Nanobody design against a bacterial beta-hydroxyacyl-ACP dehydratase

The target was a bacterial beta-hydroxyacyl-ACP dehydratase, a type of enzyme used in fatty acid synthesis. Its sequence was: MTEYWQDLKLEGKETSGRLVAKALFAPKSLWFSGHFPGYPIVPGVALLYLVAEVLRRGEAEGDRMTVESIRRVRFRQPVRPGDSLTVLVSTEEGGRDGAYLFRLLSGEETVCTGSVLARLDRSVDAR

The site combined aromatic and aliphatic side chains from helices and loops with a strand whose backbone was open to hydrogen bonding. The starting nanobody was: QVQLVESGGGLVQAGGSLRLSCAASGFTTDDYLVHWYRQAPGKEREWVAAILWITGSTHYADSVKGRFTISRDNAKNTVYLQMNSLKPEDTAVYYCNVWHLDDDNELNNYWGQGTQVTVSA

Structure prediction before any mutation:
């Protein structure tokens, strides 16, 4: 379930339908690196894969959902090993089916935002 | 155009070894997350291993730890899955999956076509 996340915890949906999760990138986990030499920072792909995983775990039939892309990504602040993150994912108002917006927070500070395009299909595992 | 080409599957006796390759082309940054998945007939697709390209950091499913090794070759833009001490229960179609964050800050998900691995008793 959380095979290479040490502290990914889905907290459920808010009344609005917004998914809320908490995550921690442990200092010794897969994700930390010298992405910027001399200063360990969590790579962008790891942050965005986290968003895809929250959507997969949090939506009904999420196991049958394919995330096609994550777009309009803005990285506002670096994330370091040991930082705790809040992951917020909601459907995009006025968006096409399978469109979502996300926000990653460290404390109250926004570290990343963007949008997700996903589709529900018969089986992600079957291709 | 982004392409993934898997190779290295085949028939092998139990206890034997195979090396799978996933060759990638058309990617614009080194910010990749590469997975191997496998799917046996009648079963759900199962995650096997991951490598974060830029750091080389690796992670494995419990069922393959100590037997399988995921690695990369930067010059060839290729990820390998070395499979040792193979068992009949490792028989499956193996799929390469890549998440790539491009230089426009767009994350895309790509799948290979799969390569068959058959382990005979």
């Amino acid at each position: 379930m959380t095979e290479y996340w040490q502290d990914l915890k889905l907290e459920g949906k808010e009344t609005s339908g917004r998914l809320v999760a908490k995550a921690l990138f442990a200092p010794k986990s897969l994700w930390f690196s010298g992405h910027f030499p001399g200063y360990p920072i969590v790579p962008g792909v790891a942050l965005l894969y986290l968003v895809a995983e929250v959507l997969r775990r949090g939506e009904a039939e999420g196991d049958r959902m394919t995330v096609e892309s994550i777009r309009r990504v803005r990285f506002r602040q670096p994330v370091r090993p040991g930082d705790s993150l809040t992951v917020l994912v909601s459907t995009e108002e006025g968006g096409r089916d399978g469109a979502y917006l996300f926000r990653l927070l460290s404390g109250e500070e926004t570290v990343c935002t963007g949008s997700v395009l996903a589709r529900l299909d018969r089986s992600v595992d079957a291709r | 155009q982004v392409q993934l080409v898997e190779s290295g599957g085949g028939l092998v006796q139990a206890g034997g070894s195979l090396r799978l390759s996933c060759a990638a082309s058309g990617f614009t940054t080194d910010d990749y997350l590469v997975h191997w998945y496998r799917q046996a007939p009648g079963k759900e697709r199962e995650w096997v291993a991951a490598i974060l390209w830029i750091t080389g950091s690796t992670h494995y499913a419990d069922s393959v730890k100590g037997r399988f090794t995921i690695s990369r070759d930067n010059a060839k833009n290729t990820v390998y899955l070395q499979m040792n001490s193979l068992k009949p229960e490792d028989t499956a179609v193996y799929y390469c999956n890549v998440w790539h964050l491009d230089d426009d800050n767009e994350l895309n998900n790509y799948w290979g076509q799969g390569t068959q691995v058959t382990v005979s008793a």

All structures and binding effects described here were predicted, and none was measured. Numbering runs sequentially along each chain and follows no antibody scheme.

At the start, the binder's CDR1 lay against target Gly44, Val45 and Tyr49, while CDR2 covered the area around target Leu30, Trp31 and Pro43. CDR3 reached from target Leu48 and Tyr49 across the Val67 to Arg71 strand and on to Phe75.

In round 1, the CDR3 replacement N105D was computed to be unfavorable relative to the starting design. Asn105 had rested against target Val73 and Phe75, whereas aspartate kept only Phe75, although binder Thr55 gained a contact with target Tyr39. A charge probably suited this nonpolar patch less well than a neutral amide.

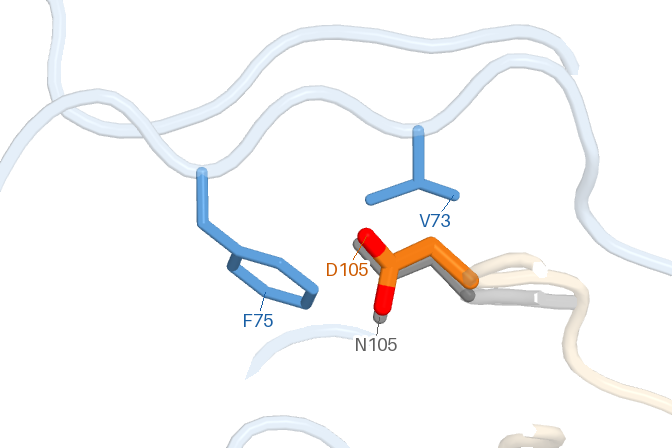
N105D beside target Val73 and Phe75, with the old side chain gray, the new one orange and target residues blue. These views use one predicted model apiece and draw its polar contacts as dashes; the text counts only contacts that most of the models share.

Round 2 paired H100D and E106T in CDR3, and the result was computed to be unfavorable. Neither residue at position 100 made a lasting target contact. Thr106 still touched target Arg71 but could not keep glutamate's salt bridge. Elsewhere, binder Leu107 lost target Val45, while binder Leu33 gained target Trp5 and binder Asn105 formed a backbone hydrogen bond with target Val73. The lost charge pair was a plausible cause, though H100D may have contributed.

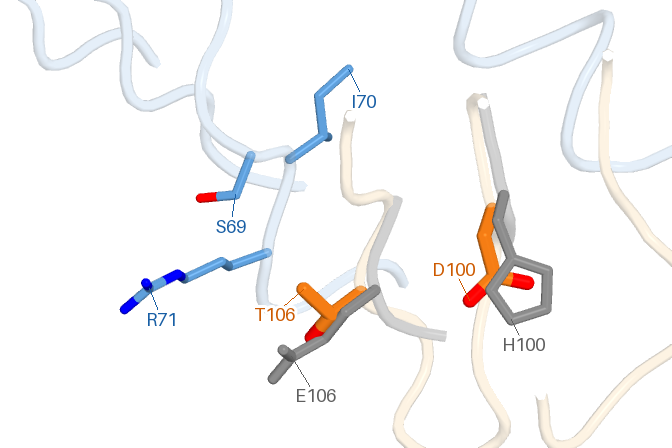
E106T and H100D, with target Ser69, Ile70 and Arg71.

L33N in CDR1 and N108D in CDR3, tried in round 3, were computed to be strongly unfavorable. Leu33 had nestled among target Trp31, Val45 and Tyr49, while Asn108 only grazed target Glu68 and Ser69. The variant could not be placed reliably, so its contacts were unknown. Putting a polar amide into that hydrophobic cluster seemed the likelier problem.

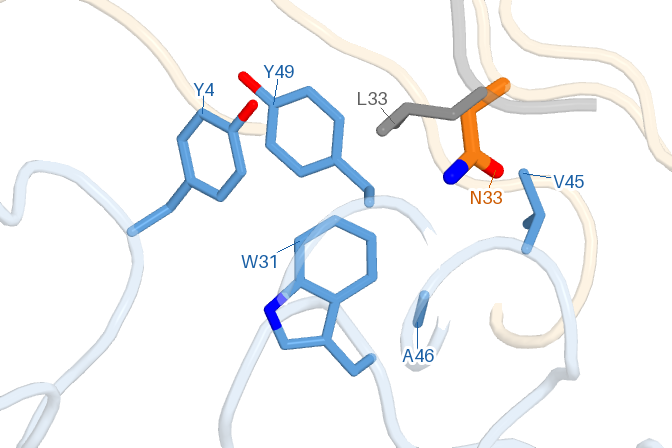
L33N overlaid on the earlier pose, with target Tyr4, Trp31, Val45, Ala46 and Tyr49.

Round 4 tested N105G, which was computed to be highly unfavorable and left no dependable model of the complex. Glycine removed the side chain that had met target Val73 and Phe75, and it may also have made CDR3 too flexible.

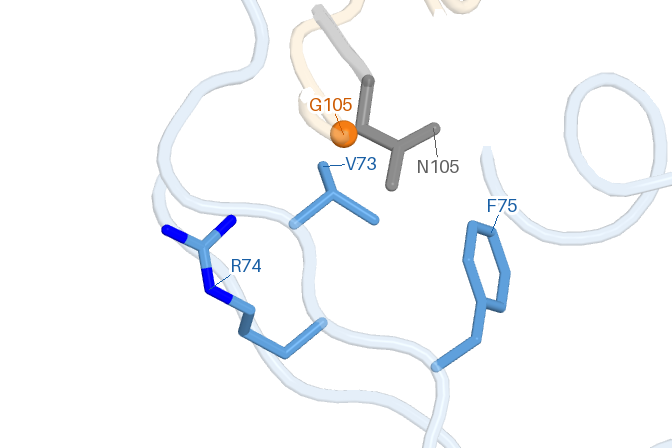
N105G near target Val73, Arg74 and Phe75.

In round 5, the CDR2 pair L52V and S57P was computed to be markedly unfavorable. Leu52 had contacted target Trp31 and Pro43, and Ser57 had hydrogen-bonded to the backbone of target Leu30. No clear binding mode emerged. Valine's shorter reach, or proline's missing hydroxyl and constrained backbone, could have been responsible.

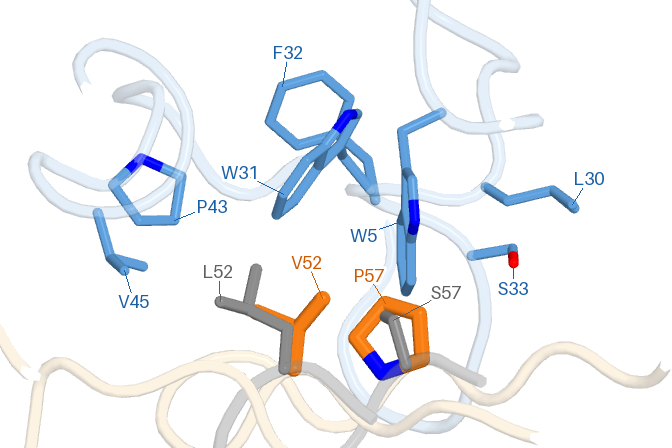
S57P and L52V, with target residues including Leu30, Trp31 and Pro43.

Round 6 combined T58H in CDR2 with W99H in CDR3 and was computed to be strongly unfavorable. Thr58 had only brushed target Leu30, but Trp99 had lain against target Tyr49 and Val67. The smaller, more polar histidine probably covered that surface poorly, though the variant's placement was too uncertain to tell.

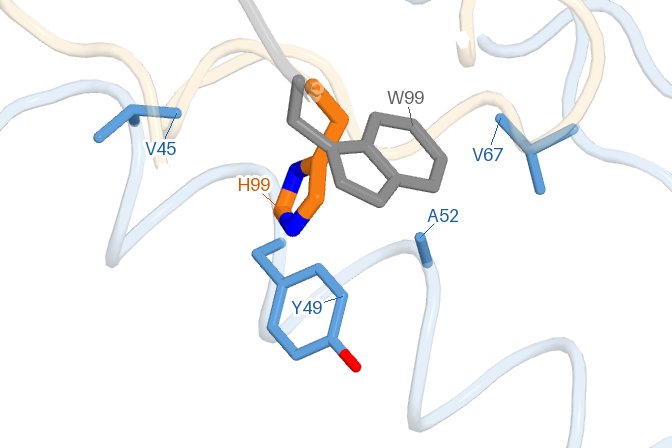
W99H overlaid on the earlier pose, with target Val45, Tyr49, Ala52 and Val67.

The CDR1 replacement D31E, in round 7, was computed to be favorable and was carried forward in the best design so far. Like aspartate, Glu31 hydrogen-bonded to the backbone of target Gly44 and Val45 and touched Val45. Backbone amides near the start of a helix generally suit a carboxylate. Target Val45 lost binder Leu33 and Leu107 but gained Leu101, and binder Asn109 formed hydrogen bonds to the backbone of target Val67 and Glu68. The extra methylene may have preserved the anchor while letting CDR3 settle differently.

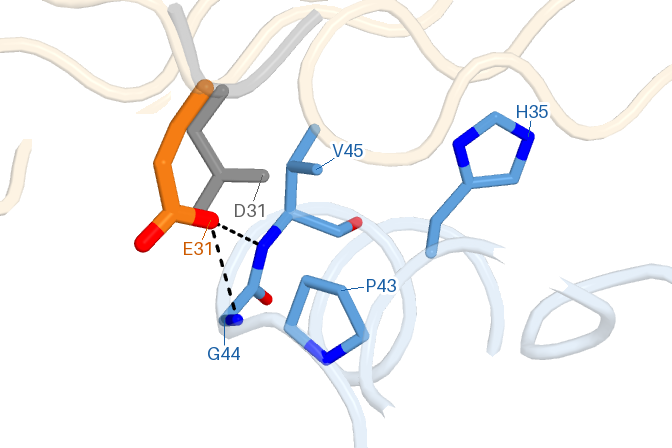
D31E beside target His35, Pro43, Gly44 and Val45.

Round 8 added L33E and L52I to that design, a combination computed to be very unfavorable. Both leucines had touched target Trp31, and Leu33 also met target Tyr49. The new contacts could not be established. Burying a charge among aromatic rings was probably costly, and isoleucine's branching may have fitted poorly too.

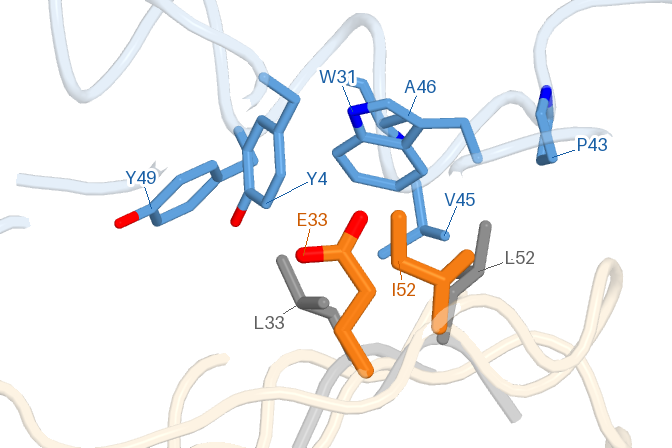
L33E and L52I overlaid on the earlier pose, with target residues including Trp31, Pro43 and Tyr49.

In round 9, E31V was computed to be strongly unfavorable, with no trustworthy bound arrangement. Valine's side chain cannot accept hydrogen bonds from target Gly44 and Val45, which suggested that nonpolar contact alone was insufficient here.

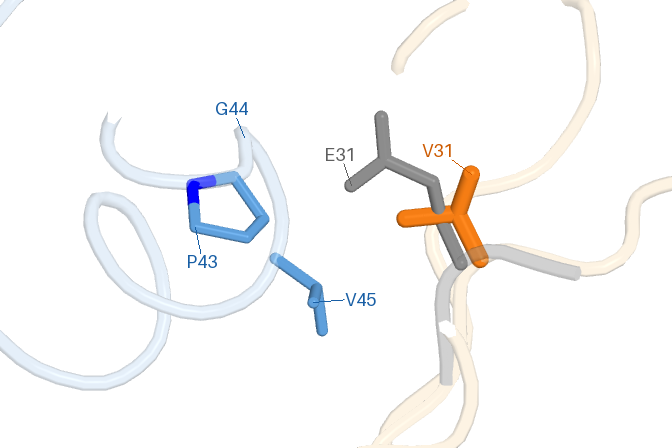
E31V overlaid on the earlier pose, with target Pro43, Gly44 and Val45.

H59Y in CDR2 followed in round 10 and was computed to be about neutral, so it was not kept. Either ring lay against target Tyr4 and Leu30, apparently serving equally well. Binder Asp62, in the framework, also came near the similarly charged target Glu3.

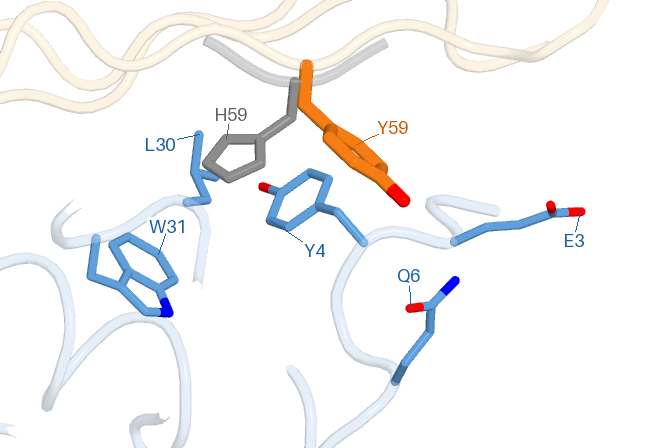
H59Y with target Glu3, Tyr4, Gln6, Leu30 and Trp31.

Round 11 joined Y32A in CDR1 to L101P in CDR3, and the effect was computed to be highly unfavorable. Tyr32 had scarcely met target Val45, whereas Leu101 had fitted among target Gly44, Val45, Leu48 and Phe75. The complex could no longer be modelled with confidence. Proline may have disrupted that packing and bent the loop, while alanine may have removed internal support for CDR1.

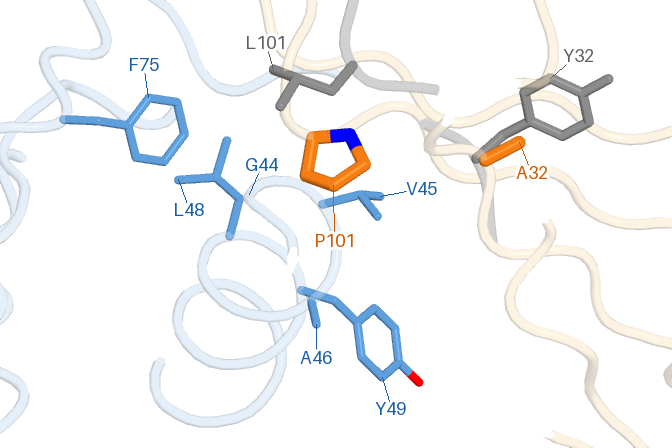
L101P and Y32A overlaid on the earlier pose, with target residues including Gly44, Val45, Leu48 and Phe75.

Together, L33R in CDR1 and L107I in CDR3 were computed to be strongly unfavorable in round 12, and the binder's position became uncertain. Leu107 had contacted target Leu48 and Ile70 and shared a backbone hydrogen bond with Ile70. A change in branching could have disturbed that fit, and a long, charged arginine may have crowded target Trp31 and Tyr49.

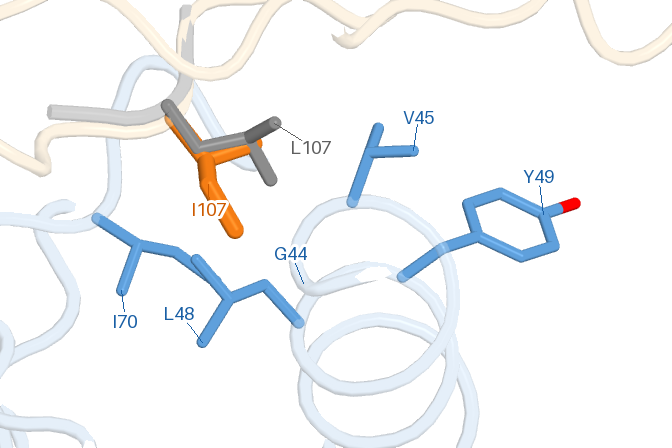
L107I overlaid on the earlier pose, with target Gly44, Val45, Leu48, Tyr49 and Ile70.

Round 13 tried G56T in CDR2, which was computed to be essentially neutral and was not retained. Glycine had skimmed target His35, and threonine made no persistent contact, consistent with a position at the rim of the interface.

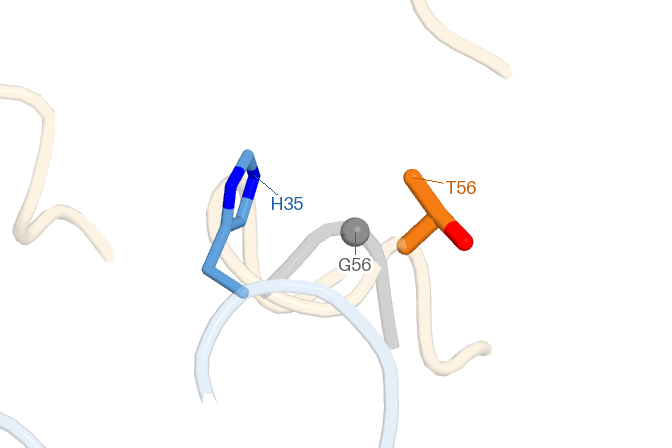
G56T near target His35.

In round 14, Y32F in CDR1 and N109P in CDR3 were computed to be favorable, and both entered the best design so far. Phe32 grazed target Val45 as tyrosine had. Pro109 gave up asparagine's hydrogen bonds to target Val67 and Glu68 and touched them only lightly, so the contacts did not explain the gain. Proline may have stiffened the loop in a useful shape, but neither replacement was tested alone.

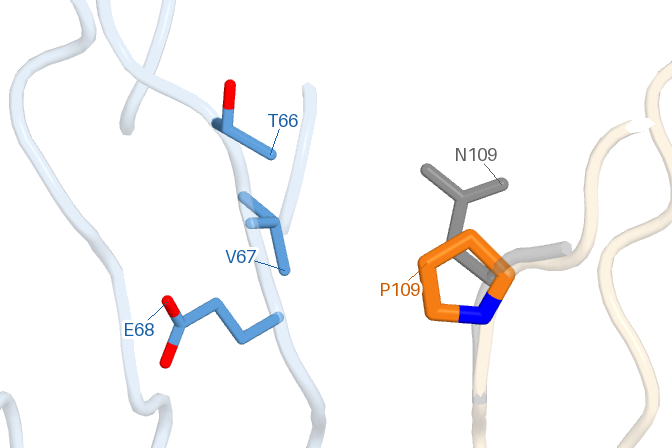
N109P beside target Thr66, Val67 and Glu68.

E106T returned by itself in round 15 and was computed to be strongly unfavorable, yielding no reliable complex. In the best design so far, Glu106 lay against target Arg71 without a salt bridge, so loss of that bond could not be the whole explanation. Glutamate's length, general charge attraction or backbone preferences may have mattered.

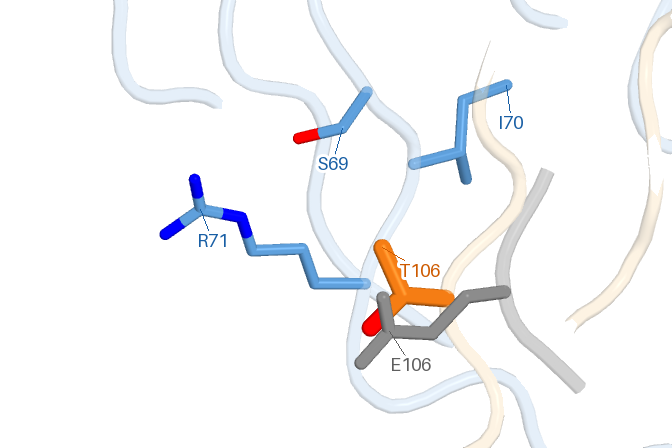
E106T with target Ser69, Ile70 and Arg71.

For round 16, G56A was computed to make little difference and was not kept. Glycine's faint contact with target Ser33 gave way to no consistent contact for alanine, again suggesting a peripheral position.

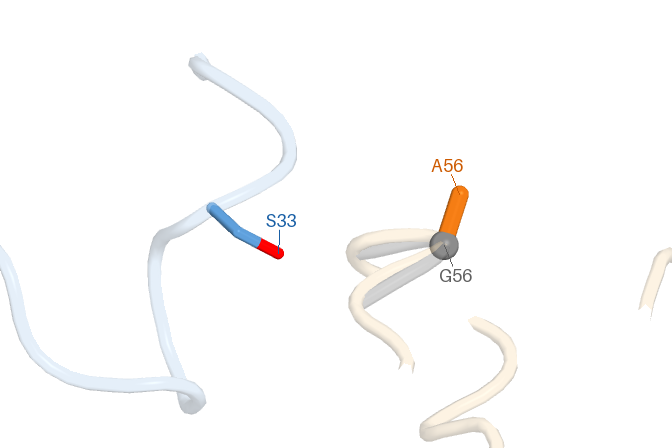
G56A near target Ser33.

The best design overall came from round 14 and carried D31E, Y32F and N109P. It was computed to be favorable relative to the start, with moderate confidence in its predicted interface. Its sequence was: QVQLVESGGGLVQAGGSLRLSCAASGFTTDEFLVHWYRQAPGKEREWVAAILWITGSTHYADSVKGRFTISRDNAKNTVYLQMNSLKPEDTAVYYCNVWHLDDDNELNPYWGQGTQVTVSA

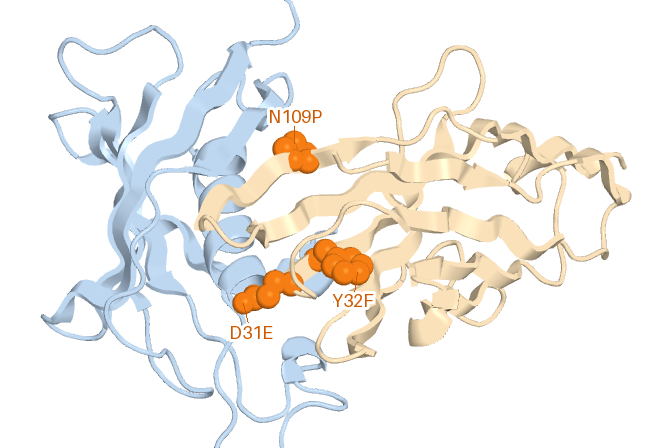
The whole final complex, with the target pale blue, the binder pale orange and side chains that differ from the start as orange spheres.

For this target, the predictions favored a carboxylate at binder position 31, preferably glutamate, facing the backbone of target Gly44 and Val45. Around it they favored hydrophobic side chains: binder Leu33 and Leu52 at target Trp31, binder Trp99 at target Tyr49, and binder Leu101 and Leu107 at target Leu48. Hydrogen bonds from binder Ser57 and the Leu107 backbone to the target backbone completed the fit. Support for these surrounding positions came from contacts and paired replacements, so their individual importance remained an inference.

The predictions also favored keeping binder Asn105 by target Phe75 and binder Glu106 by target Arg71, and taking Phe32 and Pro109 as a pair. Binder position 56 tolerated alanine or threonine, and position 59 tolerated tyrosine. The clearest things to avoid were valine at 31, aspartate or glycine at 105 and threonine at 106. More tentatively, the predictions weighed against polar or charged residues at 33, histidine at 99, beta-branched residues at 52 or 107, and proline at 57 or 101.